# A nanobody interface on desulfoferrodoxin

A loop cysteine, flanked by a histidine and a glycine, marked the site on desulfoferrodoxin against which a nanobody was mutated. Every structure and binding outcome described here was computed rather than measured.

Target sequence: MKFYICNHCGNIIAYVKSSGVPVVCCGEKMQELVPNTTDAAVEKHVPVIQIDGAKVTVTVGSAEHPMIPEHYIQWIALATRQGNQRKELEAGQKPQAEFMLCEGDEVEAAYAYCNLHGLWKAEP

Starting binder sequence: QVQLQESGGGLVQAGGSLRLSCAASGNISGISHVGWYRQAPGKEREFVAGILFVKIDYADSVKGRFTISRDNAKNTVYLQMNSLKPEDTAVYYCAAIKVQYGTIYWGQGTQVTVSS

Predicted structure:
């Protein structure tokens, strides 16, 4: 699963279907959010995936990430074999999201987006 | 690499004003956020003000007293600090962020001292 950002306005997209033609935002091609590329504290950013039957809990991270307006996890996405889900968070909330899997589905990756430190990814 | 150079710090009496400047140079393409943090002796570095994409944000403690602005032609960010208080005494750091890569660049800091 890939995400793209405009560095001018902060719009973030993921393609439902990609044709290979770039999306332009604010006069420039949108840029791929590259996961796990920063020297920021890994223990606060890499998602922790907990699977209990059909329930998947994603917490960011093994040491809890700040959730203040200037520095917080804005959303968590779950990529699975059958599709994907995304949950938005607000400052002041726990940096965590819960997801339910359909029968026969499997977790492939979890993603978390920090408004300062970019995209982070973990695999089960 | 991005290089950040702060200037404009100094000693000022309570109620006074200072204007900080931060000039950015190097590979500045792709900077998404610019801002100011501060660190008082014995305390952790804290957010003061930032321009995050197109949104301006301030720490509660400085709202109404501090104004962040930028001049894109000069690649310079400013912090206008009015109605200064002794608790504003700190080293002020300029920061630039490429959120696409999660990279933060820091300046060396400039001292602001507010005397009563």
């Amino acid at each position: 699963m890939k995400f793209y950002i405009c560095n001018h306005c902060g719009n973030i997209i993921a393609y439902v279907k990609s044709s290979g033609v770039p999306v332009v935002c604010c006069g420039e091609k949108m840029q791929e959010l590259v996961p796990n590329t920063t020297d920021a504290a890994v223990e606060k950013h890499v998602p922790v995936i907990q699977i209990d039957g059909a329930k998947v809990t994603v917490t960011v991270g093994s040491a809890e990430h700040p959730m203040i307006p200037e520095h917080y996890i804005q959303w968590i996405a779950l990529a699975t074999r059958q599709g994907n889900q995304r949950k938005e968070l607000e400052a002041g909330q726990k940096p965590q999201a819960e997801f339910m899997l359909c029968e026969g589905d499997e977790v492939e990756a979890a993603y978390a987006y920090c408004n300062l430190h970019g995209l982070w990814k973990a695999e089960p | 690499q991005v290089q950040l150079q702060e200037s404009g710090g100094g000693l000022v009496q309570a109620g006074g004003s200072l204007r900080l400047s931060c000039a950015a140079s190097g590979n500045i393409s792709g900077i998404s956020h610019v801002g100011w943090y501060r660190q008082a002796p014995g305390k952790e570095r804290e957010f003061v003000a930032g321009i995050l994409f197109v949104k301006i944000d301030y720490a509660d403690s400085v709202k109404g007293r501090f104004t962040i602005s930028r001049d894109n032609a000069k690649n310079t960010v400013y912090l206008q600090m009015n109605s200064l208080k002794p608790e504003d005494t700190a080293v002020y750091y300029c920061a630039a962020i490429k959120v696409q890569y999660g990279t933060i660049y820091w300046g060396q800091g400039t001292q602001v001292t507010v005397s009563s």

Numbering was sequential along each chain and followed no antibody scheme. At the start, binder F53 covered target I5 and the N7–G10 segment, which included that cysteine, C9. Binder F47 and D57 lay by target E70, while CDR3 reached from target Q31 and T37 to Y113, L116 and H117. Each trial mutated the baseline, meaning the best binder so far, and was compared with it.

## The CDR loops around target N7, T38 and L116

In trial 1, with L52G in CDR2, the predicted hold of the binder on the target loosened. The leucine had made no steady target contact, yet the variant could not be placed reliably. Contacts did not explain this, although glycine may have made the loop too flexible.

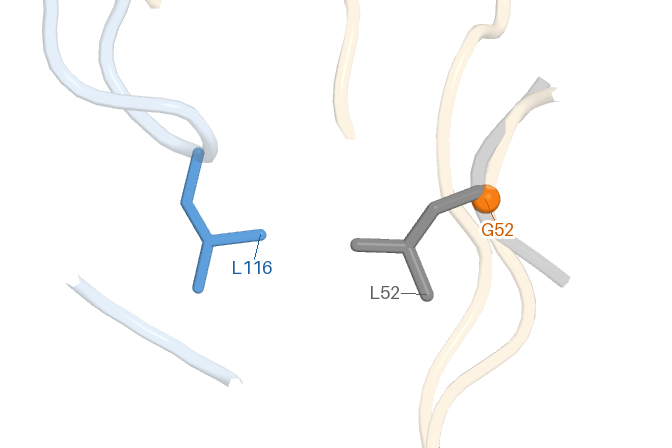
L52G near target L116, with the old side chain in gray, the new one in orange and target residues in blue. Only one of the repeated predictions is pictured each time, with dashes for its possible hydrogen bonds; the discussion ignores those that don't recur across predictions.

Trial 2 altered CDR1 by H33Y, and the modelled grip stayed about as it was. A hydrogen bond from the histidine to the target N115 backbone gave way to tyrosine packing against target L116. Binder L52 gained contact with target N115, while binder Q100 lost contacts with target N7 and Q31. These shifts may have cancelled out, and H33 was retained.

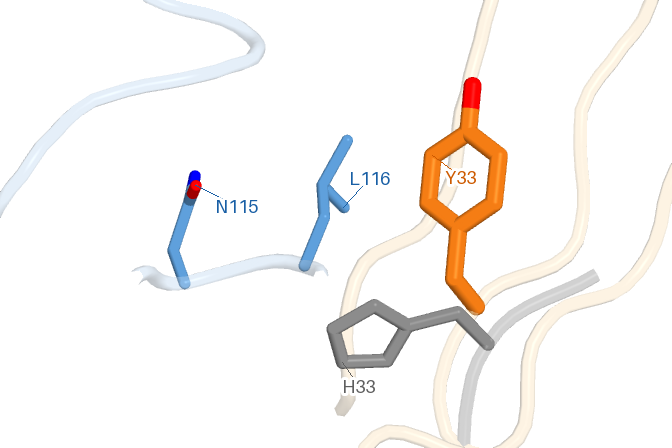
H33Y beside target N115 and L116.

With G102I in trial 3, the binder was expected to bind less tightly. The backbone of this CDR3 glycine had hydrogen-bonded to target T38, and no dependable binding arrangement emerged without it. A branched side chain may have crowded the site or restricted the backbone.

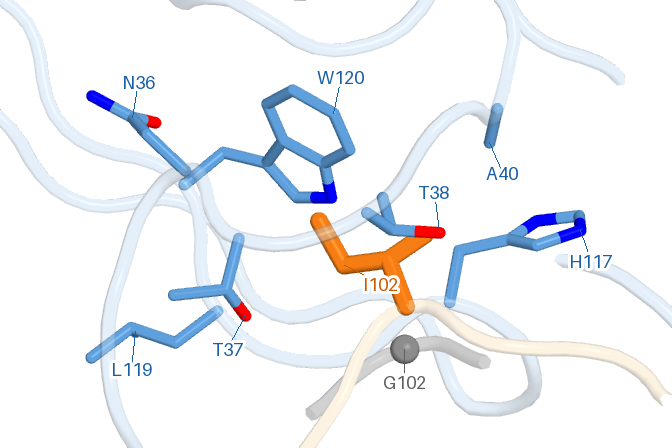
G102I laid onto the earlier design's pose, near target T37, T38, H117 and W120.

Trial 4, G30R in CDR1, registered a decline from the baseline in predicted affinity. The glycine had only grazed target N7, and with arginine the binder's placement became uncertain. The long, charged side chain may have been hard to accommodate.

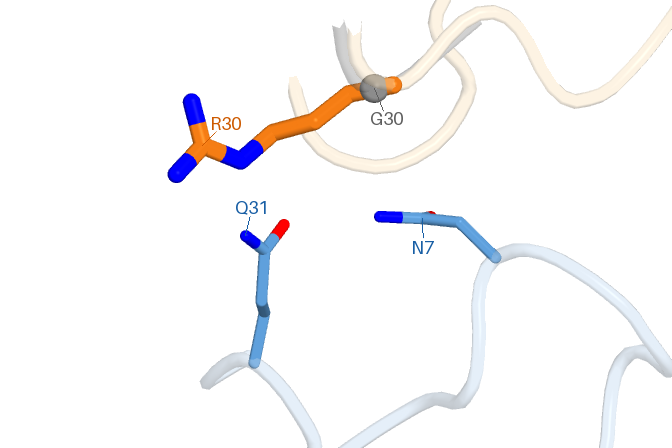
G30R near target N7 and Q31.

What H33M+V99S produced in trial 5 was weaker predicted binding. Binder H33 had bonded to the target N115 backbone, and V99 in CDR3 had rested against target Y113 and L116. The variant had no reliably modelled position, and the effects of the two mutations could not be separated.

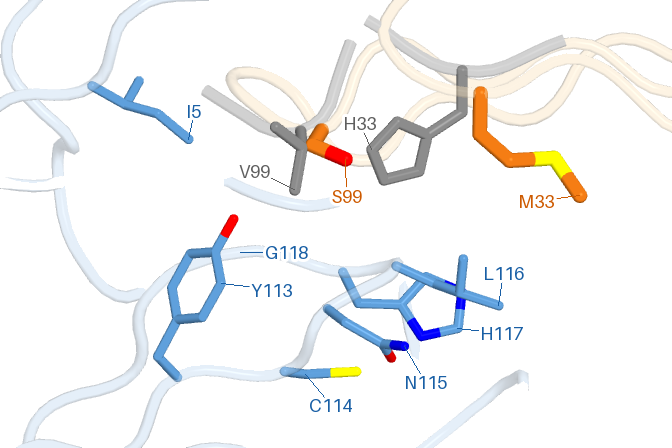
H33M+V99S with target I5 and the Y113–G118 segment.

## The surfaces facing target E70, Q31 and H117

The D57N+Q100A variant of trial 6 was predicted to gain a great deal of affinity, and it became the baseline. In CDR2, D57 had placed a negative charge near target E70, whereas neutral asparagine just brushed target P69 and E70. In CDR3, alanine gave up the glutamine's hydrogen bonds to target N7 and the E32 backbone, kept contact with Q31 and formed a backbone-to-backbone bond with target V34. Binder Y101 also gained packing and a hydrogen bond with target Q31. Relief of repulsion and a better-seated CDR3 were both plausible causes, but neither mutation was tested alone.

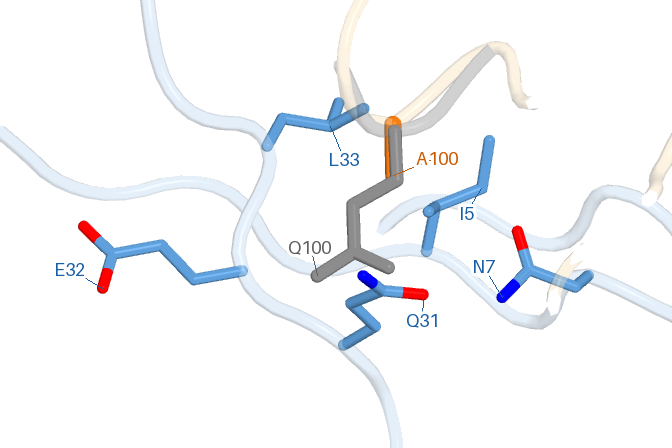
Q100A among target I5, N7, Q31, E32 and L33.

In trial 7, with I104D in CDR3, the computed hold tightened. Isoleucine had packed against target H117, and aspartate hydrogen-bonded to it, suggesting that a carboxylate suited this imidazole better than a hydrocarbon did. Binder V99 gained a backbone bond with target G118 and binder L52 met target N115, although binder H33 lost its bond to N115. The mutation was carried forward.

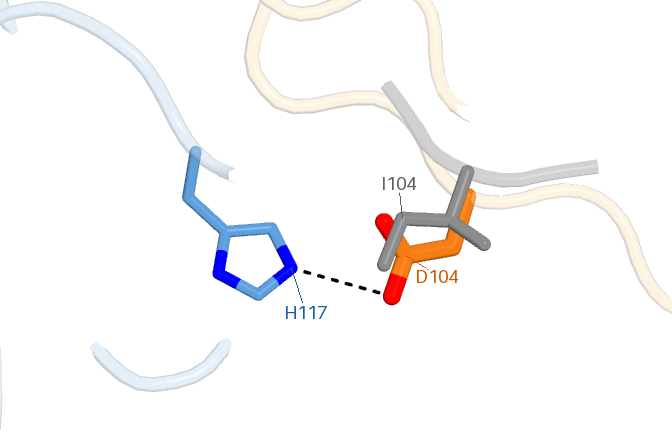
I104D beside target H117.

Trial 8 altered CDR3 by Y101T, which left the predicted grip much the same. Threonine lost the tyrosine's packing and hydrogen bond with target Q31 but preserved the backbone bond to target T37. The ring's contacts therefore appeared dispensable, though the baseline kept Y101.

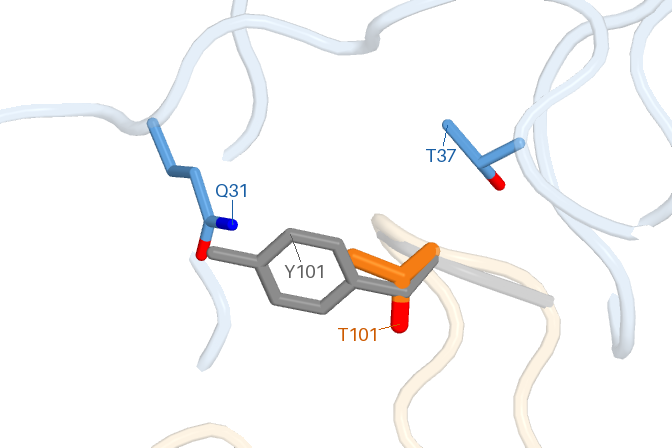
Y101T with target Q31 and T37.

With V34M+D104E in trial 9, the binder was expected to bind more tightly, and both mutations entered the baseline. Glutamate, longer by one methylene, kept the hydrogen bond to target H117 and added packing against it. Binder V54 also gained contact with target C9. Binder position 34 in CDR1 made no steady target contact before or after, but an indirect contribution from methionine could not be excluded.

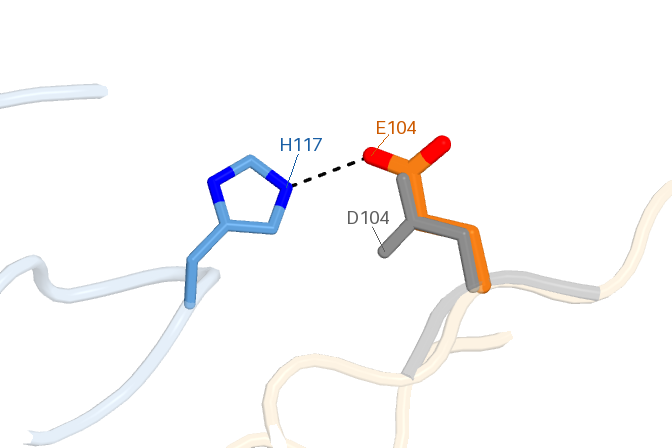
D104E beside target H117.

## The target's cysteine loop and its surroundings

Trial 10, G30P+F53N, registered a steep decline in predicted affinity. Proline in CDR1 added packing against target N7 and Q31. Asparagine in CDR2 bonded to the target N7 backbone and stayed against H8–G10, but lacked the phenylalanine's contact with I5. Loss of aromatic surface, a stiffened CDR1 or both may have been responsible.

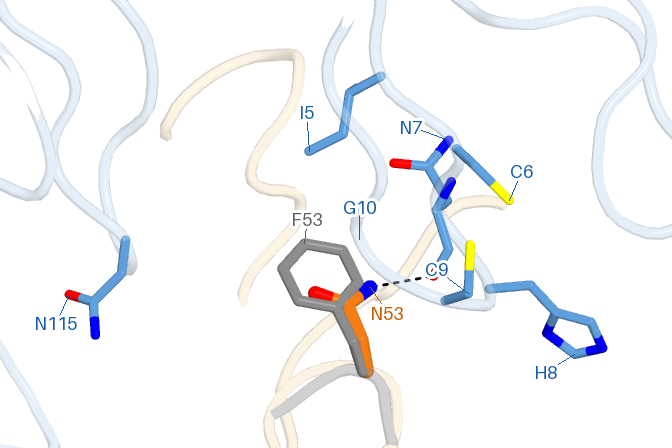
F53N with target I5–G10 and N115.

What N57F+E104T produced in trial 11 was much weaker modelled binding. Phenylalanine lay against target P69 as well as E70, which the asparagine had already contacted. Threonine made a backbone bond to target D39 but lost the glutamate's contacts with H117, and the bond between binder V99 and target G118 disappeared. Disengagement from this strand was a plausible cost, although N57F may have contributed.

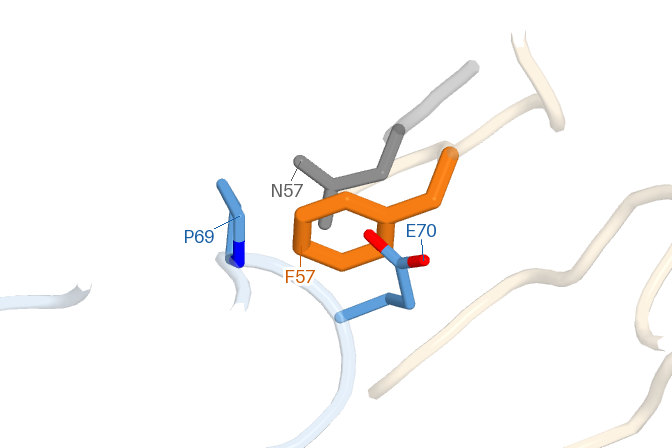
N57F beside target P69 and E70.

The V99Y+Y101S variant of trial 12 was predicted to lose substantial affinity. Valine had fitted against target Y113 and L116 with its backbone bonded to G118, whereas tyrosine lay against target I5 and N7. Serine exchanged position 101's contacts with target Q31 and T37 for a backbone bond with D39. The pair appeared to reposition CDR3, perhaps because a ring was too large for the valine's place.

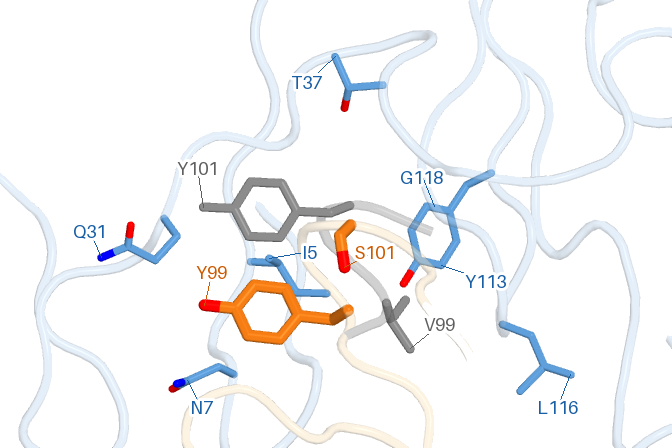
V99Y+Y101S among target I5, N7, Q31, T37, Y113, L116 and G118.

In trial 13, with F53M+Y101E, the predicted hold loosened. Methionine kept most of the phenylalanine's contacts but not target H8. Glutamate retained the backbone bond to target T37 and lost Q31, and binder V99 no longer bonded to target G118. Either a flexible chain replacing the flat ring at 53 or the new charge at 101 could have been unfavorable.

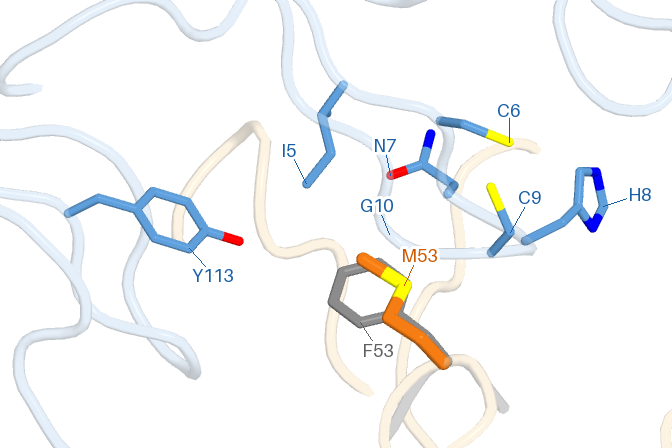
F53M with target I5–G10 and Y113.

Trial 14 altered the binder by G30Q+E104T, and its computed grip loosened greatly. Glutamine packed against target N7 and Q31 and hydrogen-bonded to the latter. Threonine again traded target H117 for a backbone bond to D39, and binder V99 again lost target G118. Two large declines sharing E104T pointed toward that mutation without isolating it.

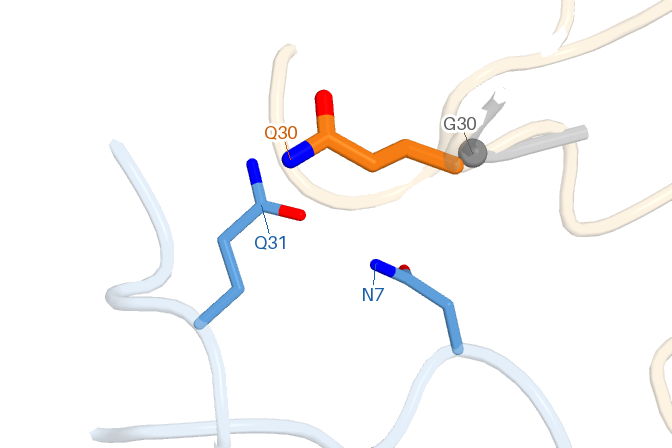
G30Q near target N7 and Q31.

With F53W in trial 15, the binder was expected to bind less tightly. Tryptophan reached every target residue that phenylalanine had, plus C6, but neighboring binder V54 lost contact with target C9. The larger ring may have disturbed the fit of CDR2 despite its wider coverage.

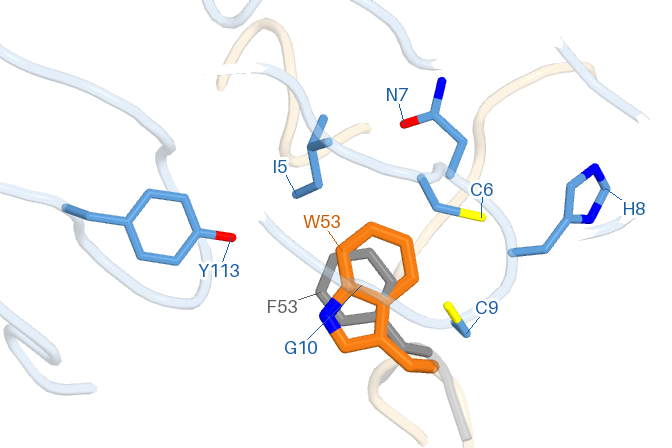
F53W with target I5–G10 and Y113.

## CDR1 and CDR3 between target N7 and G118

Trial 16, S32N+A100Q, registered a large decline in predicted affinity. In CDR1, asparagine bonded to the backbone of target N7, which serine had only skimmed. The restored glutamine replaced alanine's light contacts with a bond to the target E32 backbone, and binder Y101 lost target Q31. As in trial 6, the better design had alanine at 100, though both comparisons included a second mutation.

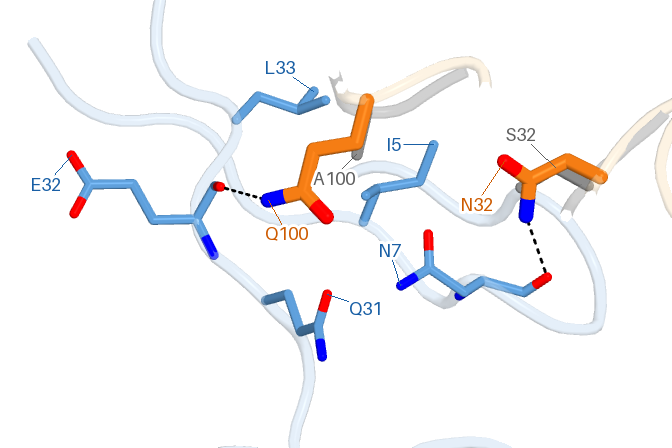
S32N+A100Q among target I5, N7, Q31, E32 and L33.

What S32P produced in trial 17 was essentially unaltered predicted binding. Proline sat more fully against target N7 than serine had, and binder A100 gained packing with target Q31. These extra contacts brought no evident benefit, so S32 remained.

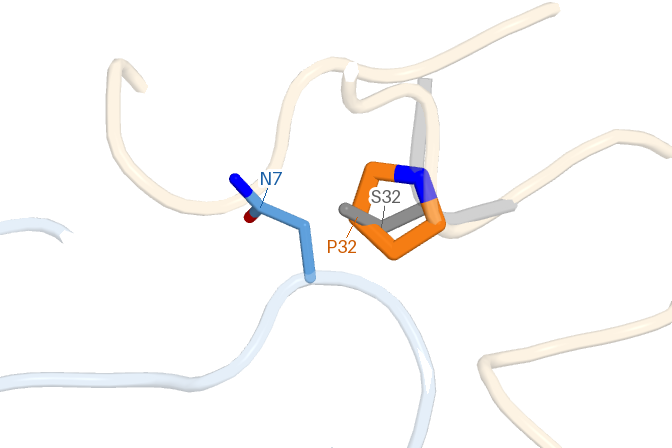
S32P beside target N7.

The V99L+G102N variant of trial 18 was predicted to lose considerable affinity. Leucine touched target I5, L116 and H117 but lost the valine's contacts with Y113 and G118. Where glycine had made only glancing contact, asparagine hydrogen-bonded to target N36, T37, H117 and L119 and packed against W120. Added bulk at either position may have unseated CDR3, outweighing the new bonds.

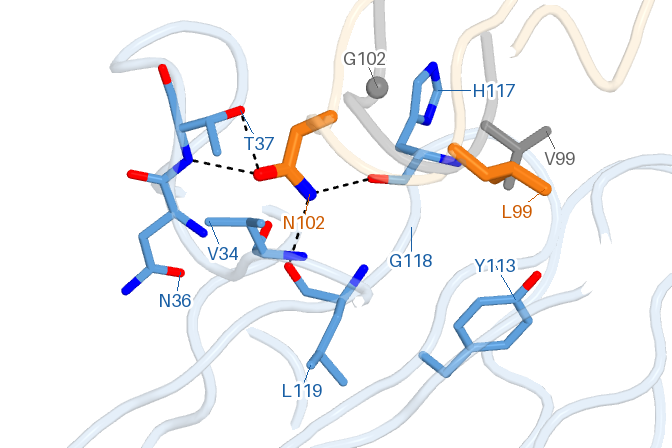
V99L+G102N among target N36, T37, Y113, H117, G118 and L119.

In trial 19, with V99T, the modelled hold was about unchanged. Threonine, close to valine in shape, preserved the packing with target Y113 and L116 and the backbone bond with G118. It added hydrogen bonds to the target N115 and L116 backbones, which may only have repaid the cost of burying a hydroxyl. V99 was retained.

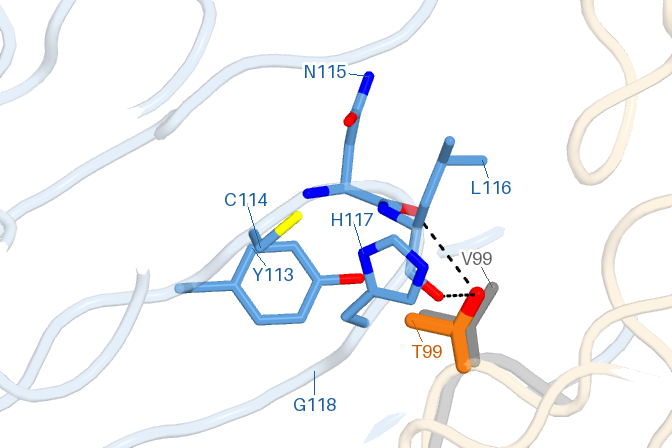
V99T beside the target Y113–G118 segment.

## The interface as a whole

The best design was that of trial 9, which differed from the start by V34M+D57N+Q100A+I104E. It was predicted to bind far better than the starting nanobody, and its interface was modelled with confidence.

Final binder sequence: QVQLQESGGGLVQAGGSLRLSCAASGNISGISHMGWYRQAPGKEREFVAGILFVKINYADSVKGRFTISRDNAKNTVYLQMNSLKPEDTAVYYCAAIKVAYGTEYWGQGTQVTVSS

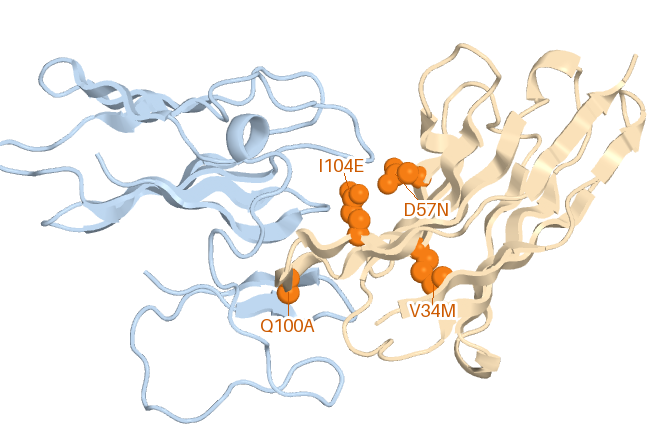
The final complex, with the target in pale blue, the binder in pale orange and the side chains that differ from the start as orange spheres.

The predictions favored an interface carried by binder positions 53, 99 and 104. Phenylalanine at 53 suited target I5 and N7–G10. A small, beta-branched residue at 99, valine or threonine, fitted target Y113 and L116 while its backbone bonded to G118. An acidic residue at 104 suited target H117, and the best design had glutamate there, introduced together with M34.

Around these positions, the predictions favored neutral asparagine at 57, facing target E70, in combination with alanine at 100. They also favored keeping binder L52, G30 and G102, while tolerating proline at 32, tyrosine at 33 and threonine at 101.

The single mutations to avoid were L52G, G30R, G102I and F53W. Paired mutations also argued, less directly, against a non-aromatic residue at 53, added bulk at 99 or 100, and threonine at 104. Several variants gained contacts yet lost predicted affinity, so the predictions favored a matching size and charge at each position over extra contacts alone.